# Side-chain swaps in a minibinder against polyribonucleotide nucleotidyltransferase

The target was a sequence from the polyribonucleotide nucleotidyltransferase of a Clostridiaceae bacterium, possibly a single domain of this RNA-degrading enzyme.

Target sequence: MINKIIADTGVKIDIDDDGRVAIATPDDEAAAKARKIIEGIAKDVEAGAVYQGRVVRVMSNLGAFVELLPGKDGLLHISKLSNERVDKVEDVLNVGDEVEVKVQEIDSQGRVNLIRNDIVYERKAFSPRPQGDSSSSSHAGGRPPRRDGRN

Starting binder, 84 residues: SSPMDYMLRKVYRNPELARKYERLLRENPELREVIERAKREYPYSADGVFKFLSRLAEEALDRGDTRRFWMVIEFYIILDDALQ

Folding the sequences together gives this model.
């Protein structure tokens, strides 16, 4: 990380015993550039903000983890990839792809939920019934009484 | 045994995943009902279990039920990691 900043800006960076970072350069533009990069590393994800993210992990039935800032990811759920139903995340996004996303919510543990910013989502009805109705084919307890005339 | 049972055995073979799963279950007791439903409805298909979990997460997301959304997401990830 520090070596990339030095390479990109040409400044000298000194870290003291307390871990504080000092930028030493006579060039005001290089110092300003290095300061922006260091501030970006310390920056945190903001709710409602838009990012040009990079897909870092794909889970075929779940969604994609998208890097928003160095070391800071959010989840783009498969239901938010398109207005059309998506069978597999890989049909739309792959690792390494860039995608414009917006932070929809950050929970109390800092977990980030994303939506696509380049799509206008259509309104949807509520989800189907909460009960699992693909249960066994056996009759429920309301089956008519059976007469065992032979017993 | 069901695909869910197989995957939970794999979770327990990895101490880190087992700790994550037990924490998730302790913090979210309703996960037990999700597990039982997955066993009952998808007794033969691991892919079906993952699709079921994704649908539950979508339903929670649509309702704004953030706690349930992340419970299901974290469980999905634990199972997926166990199969690596």
């Amino acid at each position: 990380m520090i070596n990339k900043i030095i390479a990109d800006t040409g400044v000298k960076i000194d870290i003291d015993d307390d871990g504080r970072v000092a930028i030493a350069t006579p060039d005001d533009e290089a110092a300003a550039k290095a300061r922006k990069i260091i501030e970006g590393i310390a920056k945190d994800v903001e709710a409602g903000a838009v990012y040009q993210g990079r897909v870092v992990r794909v889970m075929s039935n779940l969604g994609a983890f998208v890097e928003l800032l160095p070391g800071k990811d959010g989840l783009l759920h498969i239901s938010k990839l398109s207005n059309e139903r998506v069978d597999k995340v890989e049909d739309v996004l792959n690792v390494g792809d860039e995608v414009e996303v917006k932070v929809q919510e950050i929970d109390s543990q800092g977990r980030v939920n994303l939506i696509r910013n380049d799509i206008v989502y259509e309104r949807k009805a509520f989800s189907p019934r909460p009960q699992g109705d693909s249960s066994s084919s056996s009759h429920a307890g309301g089956r008519p009484p059976r007469r065992d005339g032979r017993n | 045994s069901s695909p869910m049972d197989y995957m939970l055995r794999k979770v327990y073979r990895n101490p880190e995943l087992a700790r994550k799963y037990e924490r998730l279950l302790r913090e979210n007791p309703e996960l037990r009902e999700v597990i039982e439903r997955a066993k009952r409805e998808y007794p033969y298909s691991a892919d079906g279990v993952f699709k079921f979990l994704s649908r539950l997460a979508e339903e929670a997301l649509d309702r704004g039920d953030t706690r349930r959304f992340w419970m299901v997401i974290e469980f999905y990830i634990i199972l997926d990691d166990a199969l690596q």

The target's site was built from strands and their adjoining loops. The strands presented a nonpolar patch of M59, L62, F65 and L75, along with R57, H77, E105, D107, R111 and N113, while the loops supplied N61, S79 and K80. The binder met this surface with its fourth and fifth helices. Helix 4 lay mainly against the target's N61 and H77, and helix 5 covered the nonpolar patch and reached the charged residues around it.

All structures and binding effects described here were computed, and would need experiments to confirm them. Each trial made a swap in the current lead, meaning the best design up to that point, and was judged against it.

## Trial 1: I77->L

The binder swap I77->L was predicted to leave the stability of the complex about the same. In helix 5, I77 had rested on the target's M59 and F65, and leucine touched the same residues, although the binder shifted its position. The two side chains share a size and a nonpolar character, which probably let either serve this patch. The starting design remained the current lead.

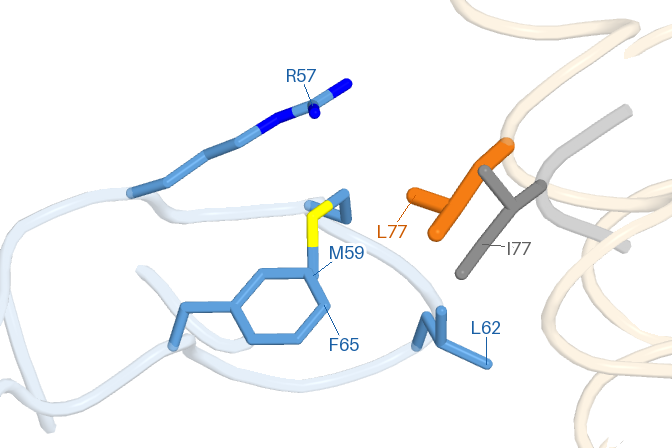
Binder swap I77->L beside target R57, M59, L62 and F65, with the old side chain in gray, the new one in orange and the target's residues in blue. In every panel, a dashed line is a polar contact in that particular model; the text follows the consensus of the predictions, so the two can differ.

## Trial 2: S54->L

S54->L was predicted to destabilize the complex severely. The binder's S54, in helix 4, had hydrogen-bonded to the backbone of target N61 and had engaged target H77 through both its side chain and its backbone. Leucine replaced these bonds with nonpolar contact against target N61 and L62.

The binder moved, and its Y76 lost a hydrogen bond to the target's N61 backbone. New contacts elsewhere, including a hydrogen bond from binder W70 to target N113, evidently did not compensate. A small hydroxyl side chain seemed to suit this polar spot much better, and S54 stayed.

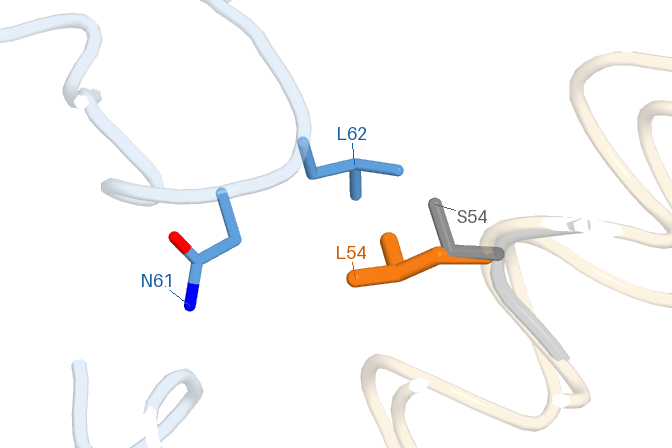
Binder swap S54->L with target N61 and L62, the old binder laid onto the new pose.

## Trial 3: E41->D

No appreciable change in stability was predicted for E41->D. This binder position lay in helix 3, and neither residue made lasting contact with the target. Shortening a side chain away from the interface while preserving its charge would be expected to matter little. The swap was not kept.

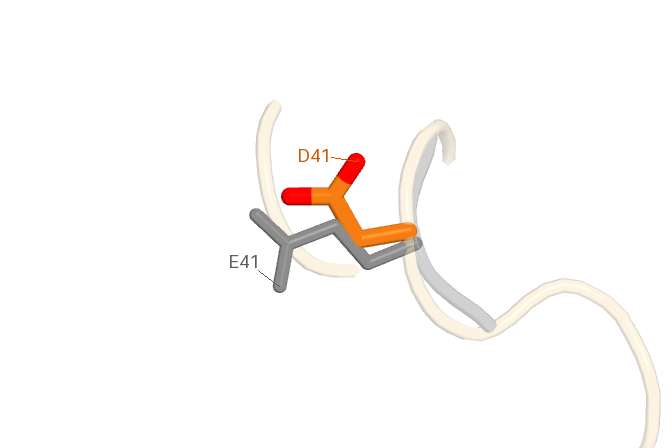
Binder swap E41->D, with the old binder laid onto the new pose and no target residue near enough to be drawn.

## Trial 4: S54->Y

With S54->Y, the prediction was a much less stable complex. The variant could not be placed reliably on the target, so there were no trustworthy new contacts to compare with serine's bonds to target N61 and H77. Tyrosine also has a hydroxyl, but carries it at the far end of a large ring. Together with the leucine result, this suggested that the position needed a small side chain. The current lead was unchanged.

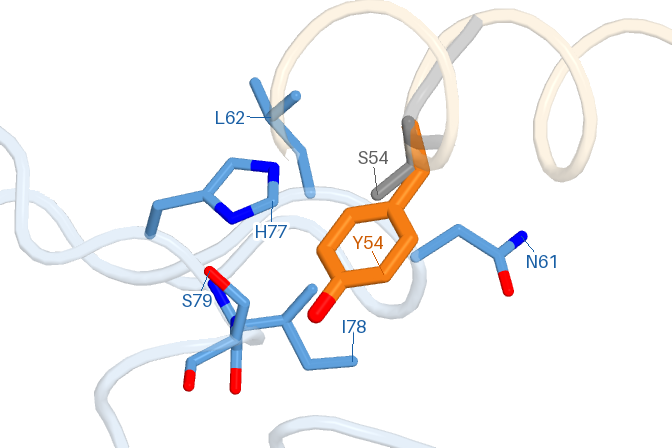
Binder swap S54->Y with target N61, L62, H77, I78 and S79, the variant laid onto the earlier design's pose.

## Trial 5: D47->E

D47->E was predicted to stabilize the complex. In helix 4 of the binder, D47 had hydrogen-bonded to target N61. Glutamate kept that bond and added a salt bridge to target K88. Its extra methylene group plausibly gave the carboxylate enough reach to meet the lysine without abandoning the asparagine. This variant became the current lead, and E47 was carried forward.

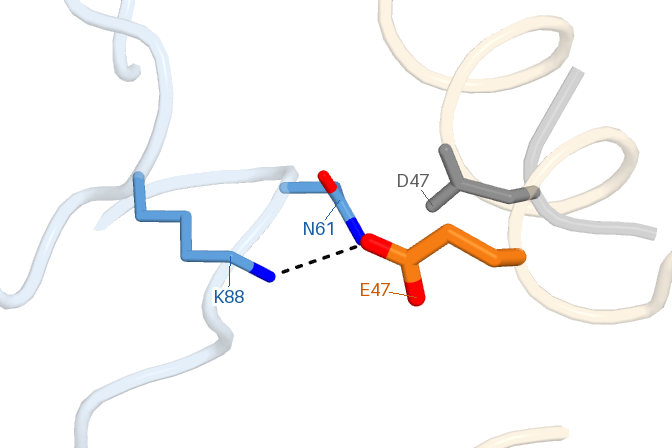
Binder swap D47->E with target N61 and K88.

## Trial 6: I73->S

The swap I73->S also had a stabilizing effect on the modelled complex. The binder's I73, in helix 5, had lain against target L62 and L75, whereas serine touched only L62. Elsewhere, binder D62 formed a salt bridge with target K80, and binder I77 gained contact with target L62.

Trading a nonpolar side chain for a small polar one beside leucines would usually seem costly. Here the gains appeared at other positions, suggesting that removing bulk let the helices settle more closely on the target. The design with E47 and S73 became the current lead.

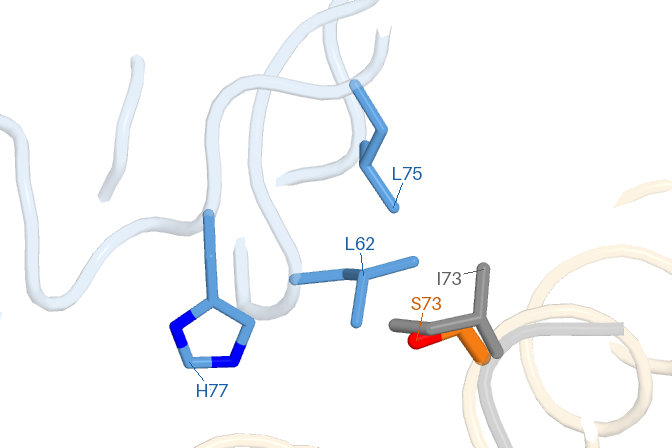
Binder swap I73->S with target L62, L75 and H77.

## Trial 7: S73->W

A large destabilization was predicted for S73->W. Where the binder's serine had touched target L62 alone, tryptophan spread across L62, F65 and L75, while binder L61 lost contact with target K80. Covering more of the nonpolar patch therefore did not make a better design. The ring may have acted as a wedge that kept the surrounding surfaces from fitting well. S73 was retained.

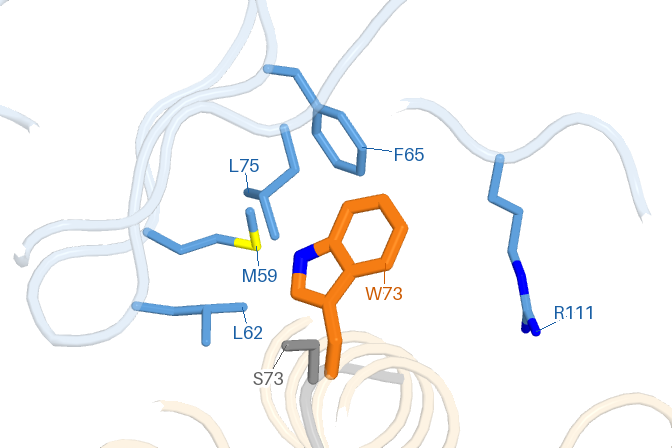
Binder swap S73->W with target M59, L62, F65, L75 and R111.

## Trial 8: E58->D

E58->D was predicted to destabilize the complex. The binder's E58, in helix 4, had leaned on target H77 and S79. Aspartate still touched H77 and made a hydrogen bond to S79, but the salt bridge between binder D62 and target K80 disappeared. The shorter side chain may have satisfied its local partner at the expense of the fit one helical turn away. The current lead kept E58.

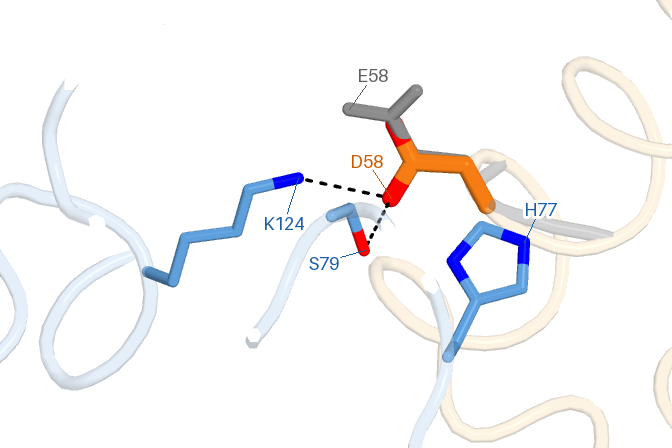
Binder swap E58->D with target H77, S79 and K124, the old binder laid onto the new pose.

## Trial 9: I77->H

The modelled complex became less stable with I77->H. By this stage the binder's I77 contacted target M59, L62 and F65, and histidine reached only M59 and F65. In helix 4, binder S54 gained contact with target N61 but lost its hydrogen bonds to the target's H77, and binder L61 parted from target K80. A flat, polar ring probably matched the nonpolar patch less well than isoleucine or leucine, with effects that spread to the adjacent helix. The swap was dropped.

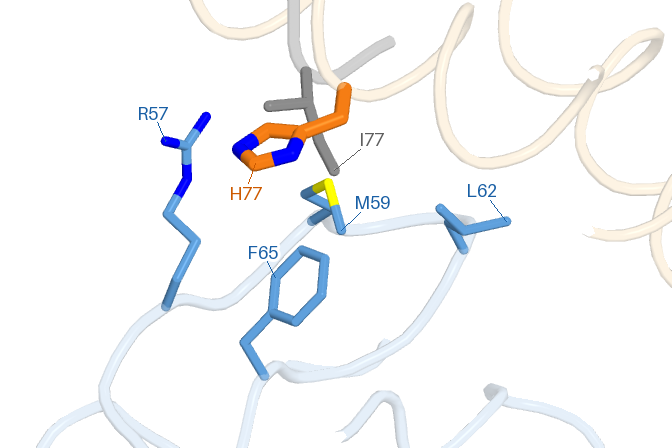
Binder swap I77->H with target R57, M59, L62 and F65.

## Trial 10: K51->D

K51->D was predicted to destabilize the complex greatly. The binder's K51, in helix 4, had lain against target N61, which aspartate only grazed. The binder changed position, losing the hydrogen bonds from its S54 to target H77 and the salt bridge from its D62 to target K80.

Lysine's long side chain may have helped hold the helix against the target's loop. Because the swap both shortened it and reversed its charge, the two effects could not be separated. K51 remained in the current lead.

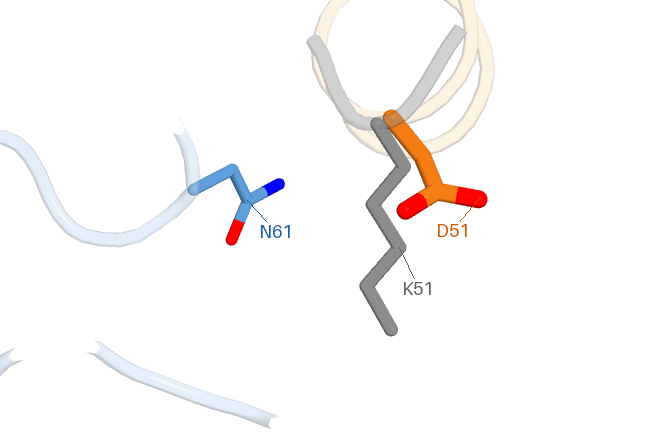
Binder swap K51->D with target N61.

## Trial 11: W70->D

The prediction for W70->D was a sharp destabilization. In helix 5, the binder's W70 had covered a broad surface formed by target L75, D107, R111, V112 and N113. Aspartate gave up that coverage and put a negative charge close to the target's D107. Binder K51 also lost target N61, and binder S54 came against N61 while losing its bonds to target H77. Lost packing and charge repulsion probably both contributed, and W70 was kept.

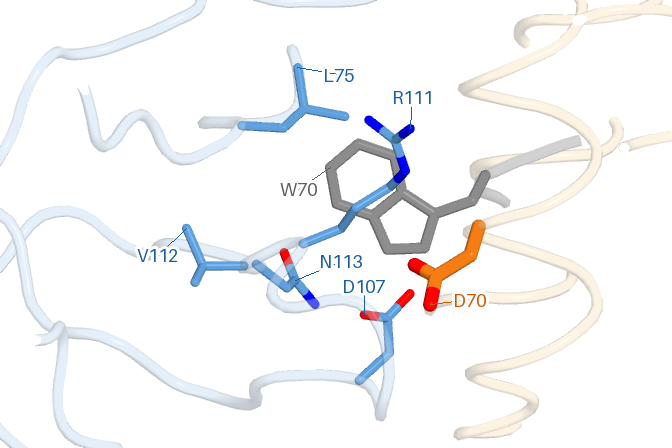
Binder swap W70->D with target L75, D107, R111, V112 and N113.

## Trial 12: S54->L

Repeated in the current lead, which now carried E47 and S73, S54->L was again predicted to destabilize the complex severely. This time the model gave no dependable binding arrangement. Leucine could not reproduce the serine hydroxyl's hydrogen bonding near target N61 and H77, and the swaps adopted since the earlier attempt had apparently not made it easier to accommodate. Serine stayed in place.

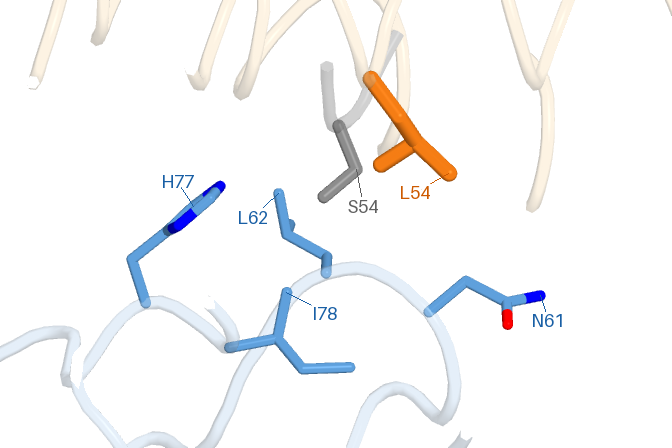
Binder swap S54->L with target N61, L62, H77 and I78.

## Trial 13: S73->Y

S73->Y made the predicted complex far less stable. The binder's serine had sat against target L62, but the tyrosine variant's placement was too uncertain for its contacts to be interpreted. The outcome agreed with the tryptophan trial and supported the inference that there was little room for a ring here. The swap was set aside.

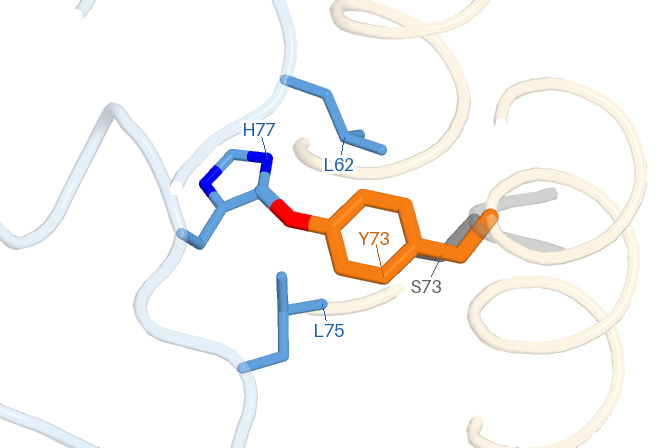
Binder swap S73->Y with target L62, L75 and H77.

## Trial 14: T66->I

T66->I was predicted neither to stabilize nor to destabilize the complex noticeably. The binder's T66, in helix 5, had both touched and hydrogen-bonded to target E105. Isoleucine preserved the contact without the bond, and binder L61 lost contact with target H77. That hydrogen bond thus seemed dispensable, perhaps because water could satisfy the glutamate equally well. With nothing clearly gained, the current lead kept T66.

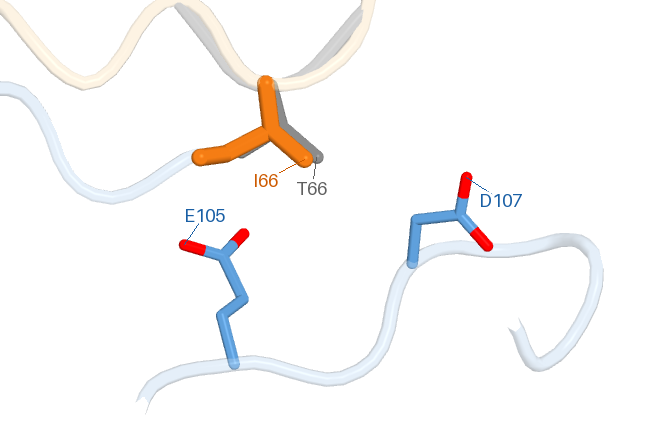
Binder swap T66->I with target E105 and D107, the old binder laid onto the new pose.

## Trial 15: I77->T

For I77->T, the model predicted a destabilized complex. Threonine retained contact with target M59 but no longer reached L62 or F65. Binder S54 also lost a hydrogen bond to target H77, binder D62 lost its salt bridge to target K80, and binder F69 came away from target N113.

Threonine is branched like isoleucine, but smaller and more polar. Alongside the leucine and histidine results, this pointed to a preference for a fully nonpolar side chain long enough to span the patch. I77 was retained.

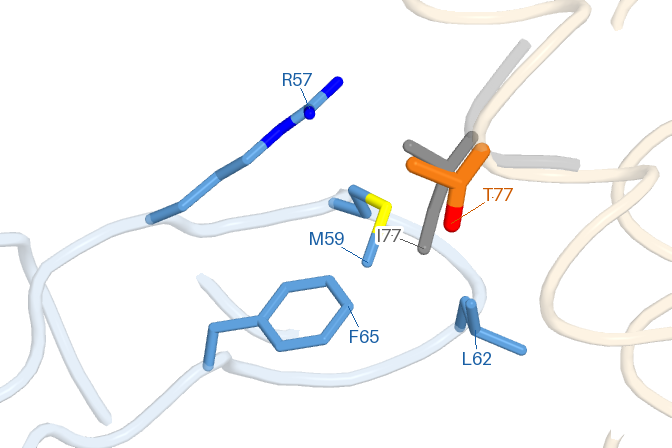
Binder swap I77->T with target R57, M59, L62 and F65.

## Trial 16: S73->H

S73->H was predicted to be strongly destabilizing, and it yielded no credible placement on the target. Like the serine that had touched target L62, histidine can form hydrogen bonds, so polarity alone did not appear to be what this binder position needed. Size fitted the whole series better, since serine was favored over isoleucine and every ring fared far worse than serine. The current lead stood.

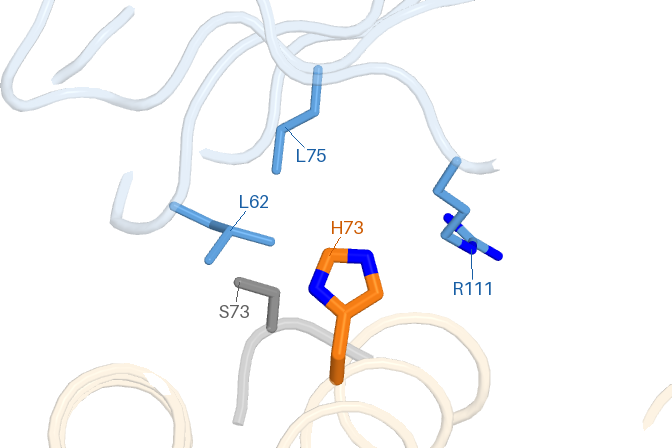
Binder swap S73->H with target L62, L75 and R111.

## Trial 17: F69->L

A major loss of stability was predicted for F69->L. The binder's F69, in helix 5, had spanned target L75, H77 and N113, while leucine reached only L75. The binder shifted, its K51 left target N61, and its S54 lost the hydrogen bonds to target H77.

Fresh contacts, including binder A57 with target L62 and binder W70 with target F65, did not make up the difference. The breadth of the phenyl ring probably mattered as well as its nonpolar character, helping to keep both helices aligned on the target. The swap was not adopted.

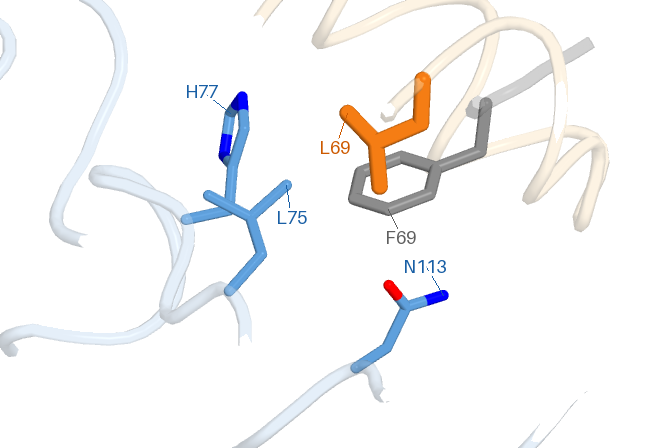
Binder swap F69->L with target L75, H77 and N113.

## The resulting design

The best design overall was the one from trial 6, carrying D47->E/I73->S. It was predicted to form a far more stable complex than the starting binder, and its interface was modelled with confidence. Binder E47 was not among the steady contacts in the final model, however, so the salt bridge to target K88 remained a tentative explanation for its benefit.

Final sequence: SSPMDYMLRKVYRNPELARKYERLLRENPELREVIERAKREYPYSAEGVFKFLSRLAEEALDRGDTRRFWMVSEFYIILDDALQ

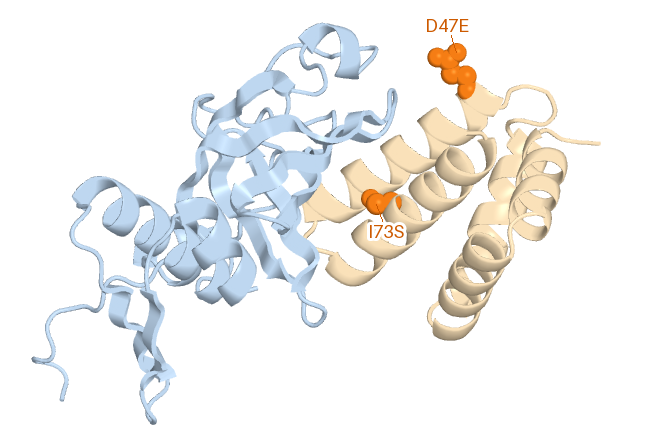
The whole final complex, with the target in pale blue, the binder in pale orange and the side chains that differ from the start as orange spheres.

## What the predictions favored for this target

On binder helix 5, the predictions favored broad aromatic side chains at positions 69 and 70, with F69 across target L75, H77 and N113, and W70 over the surface beside target D107 and R111. Position 77 suited isoleucine or leucine against target M59 and F65. Position 73 did best with a small serine, despite its nonpolar surroundings.

On helix 4, they favored serine at 54 for hydrogen bonding to target N61 and H77, flanked by the long side chains of K51 and E58. Glutamate was preferred to aspartate at 47. Salt bridges joined binder D62 to target K80, binder E74 to target R111, and binder D80 and D81 to target R57, while binder Y76 lay on target M59, N61 and L62. These residues were never swapped, so their individual worth was untested. Binder positions 41 and 66 tolerated the swaps tried there.

The predictions argued against bulk at binder position 54, rings at 73, polar replacements at 77, leucine at 69, and aspartate at 51, 58 or 70. Several of these swaps also broke the bonds from binder S54 to target H77 or from binder D62 to target K80, even from a distance. The favored design kept both helices seated together, which appeared to matter more than extra contact by any single side chain.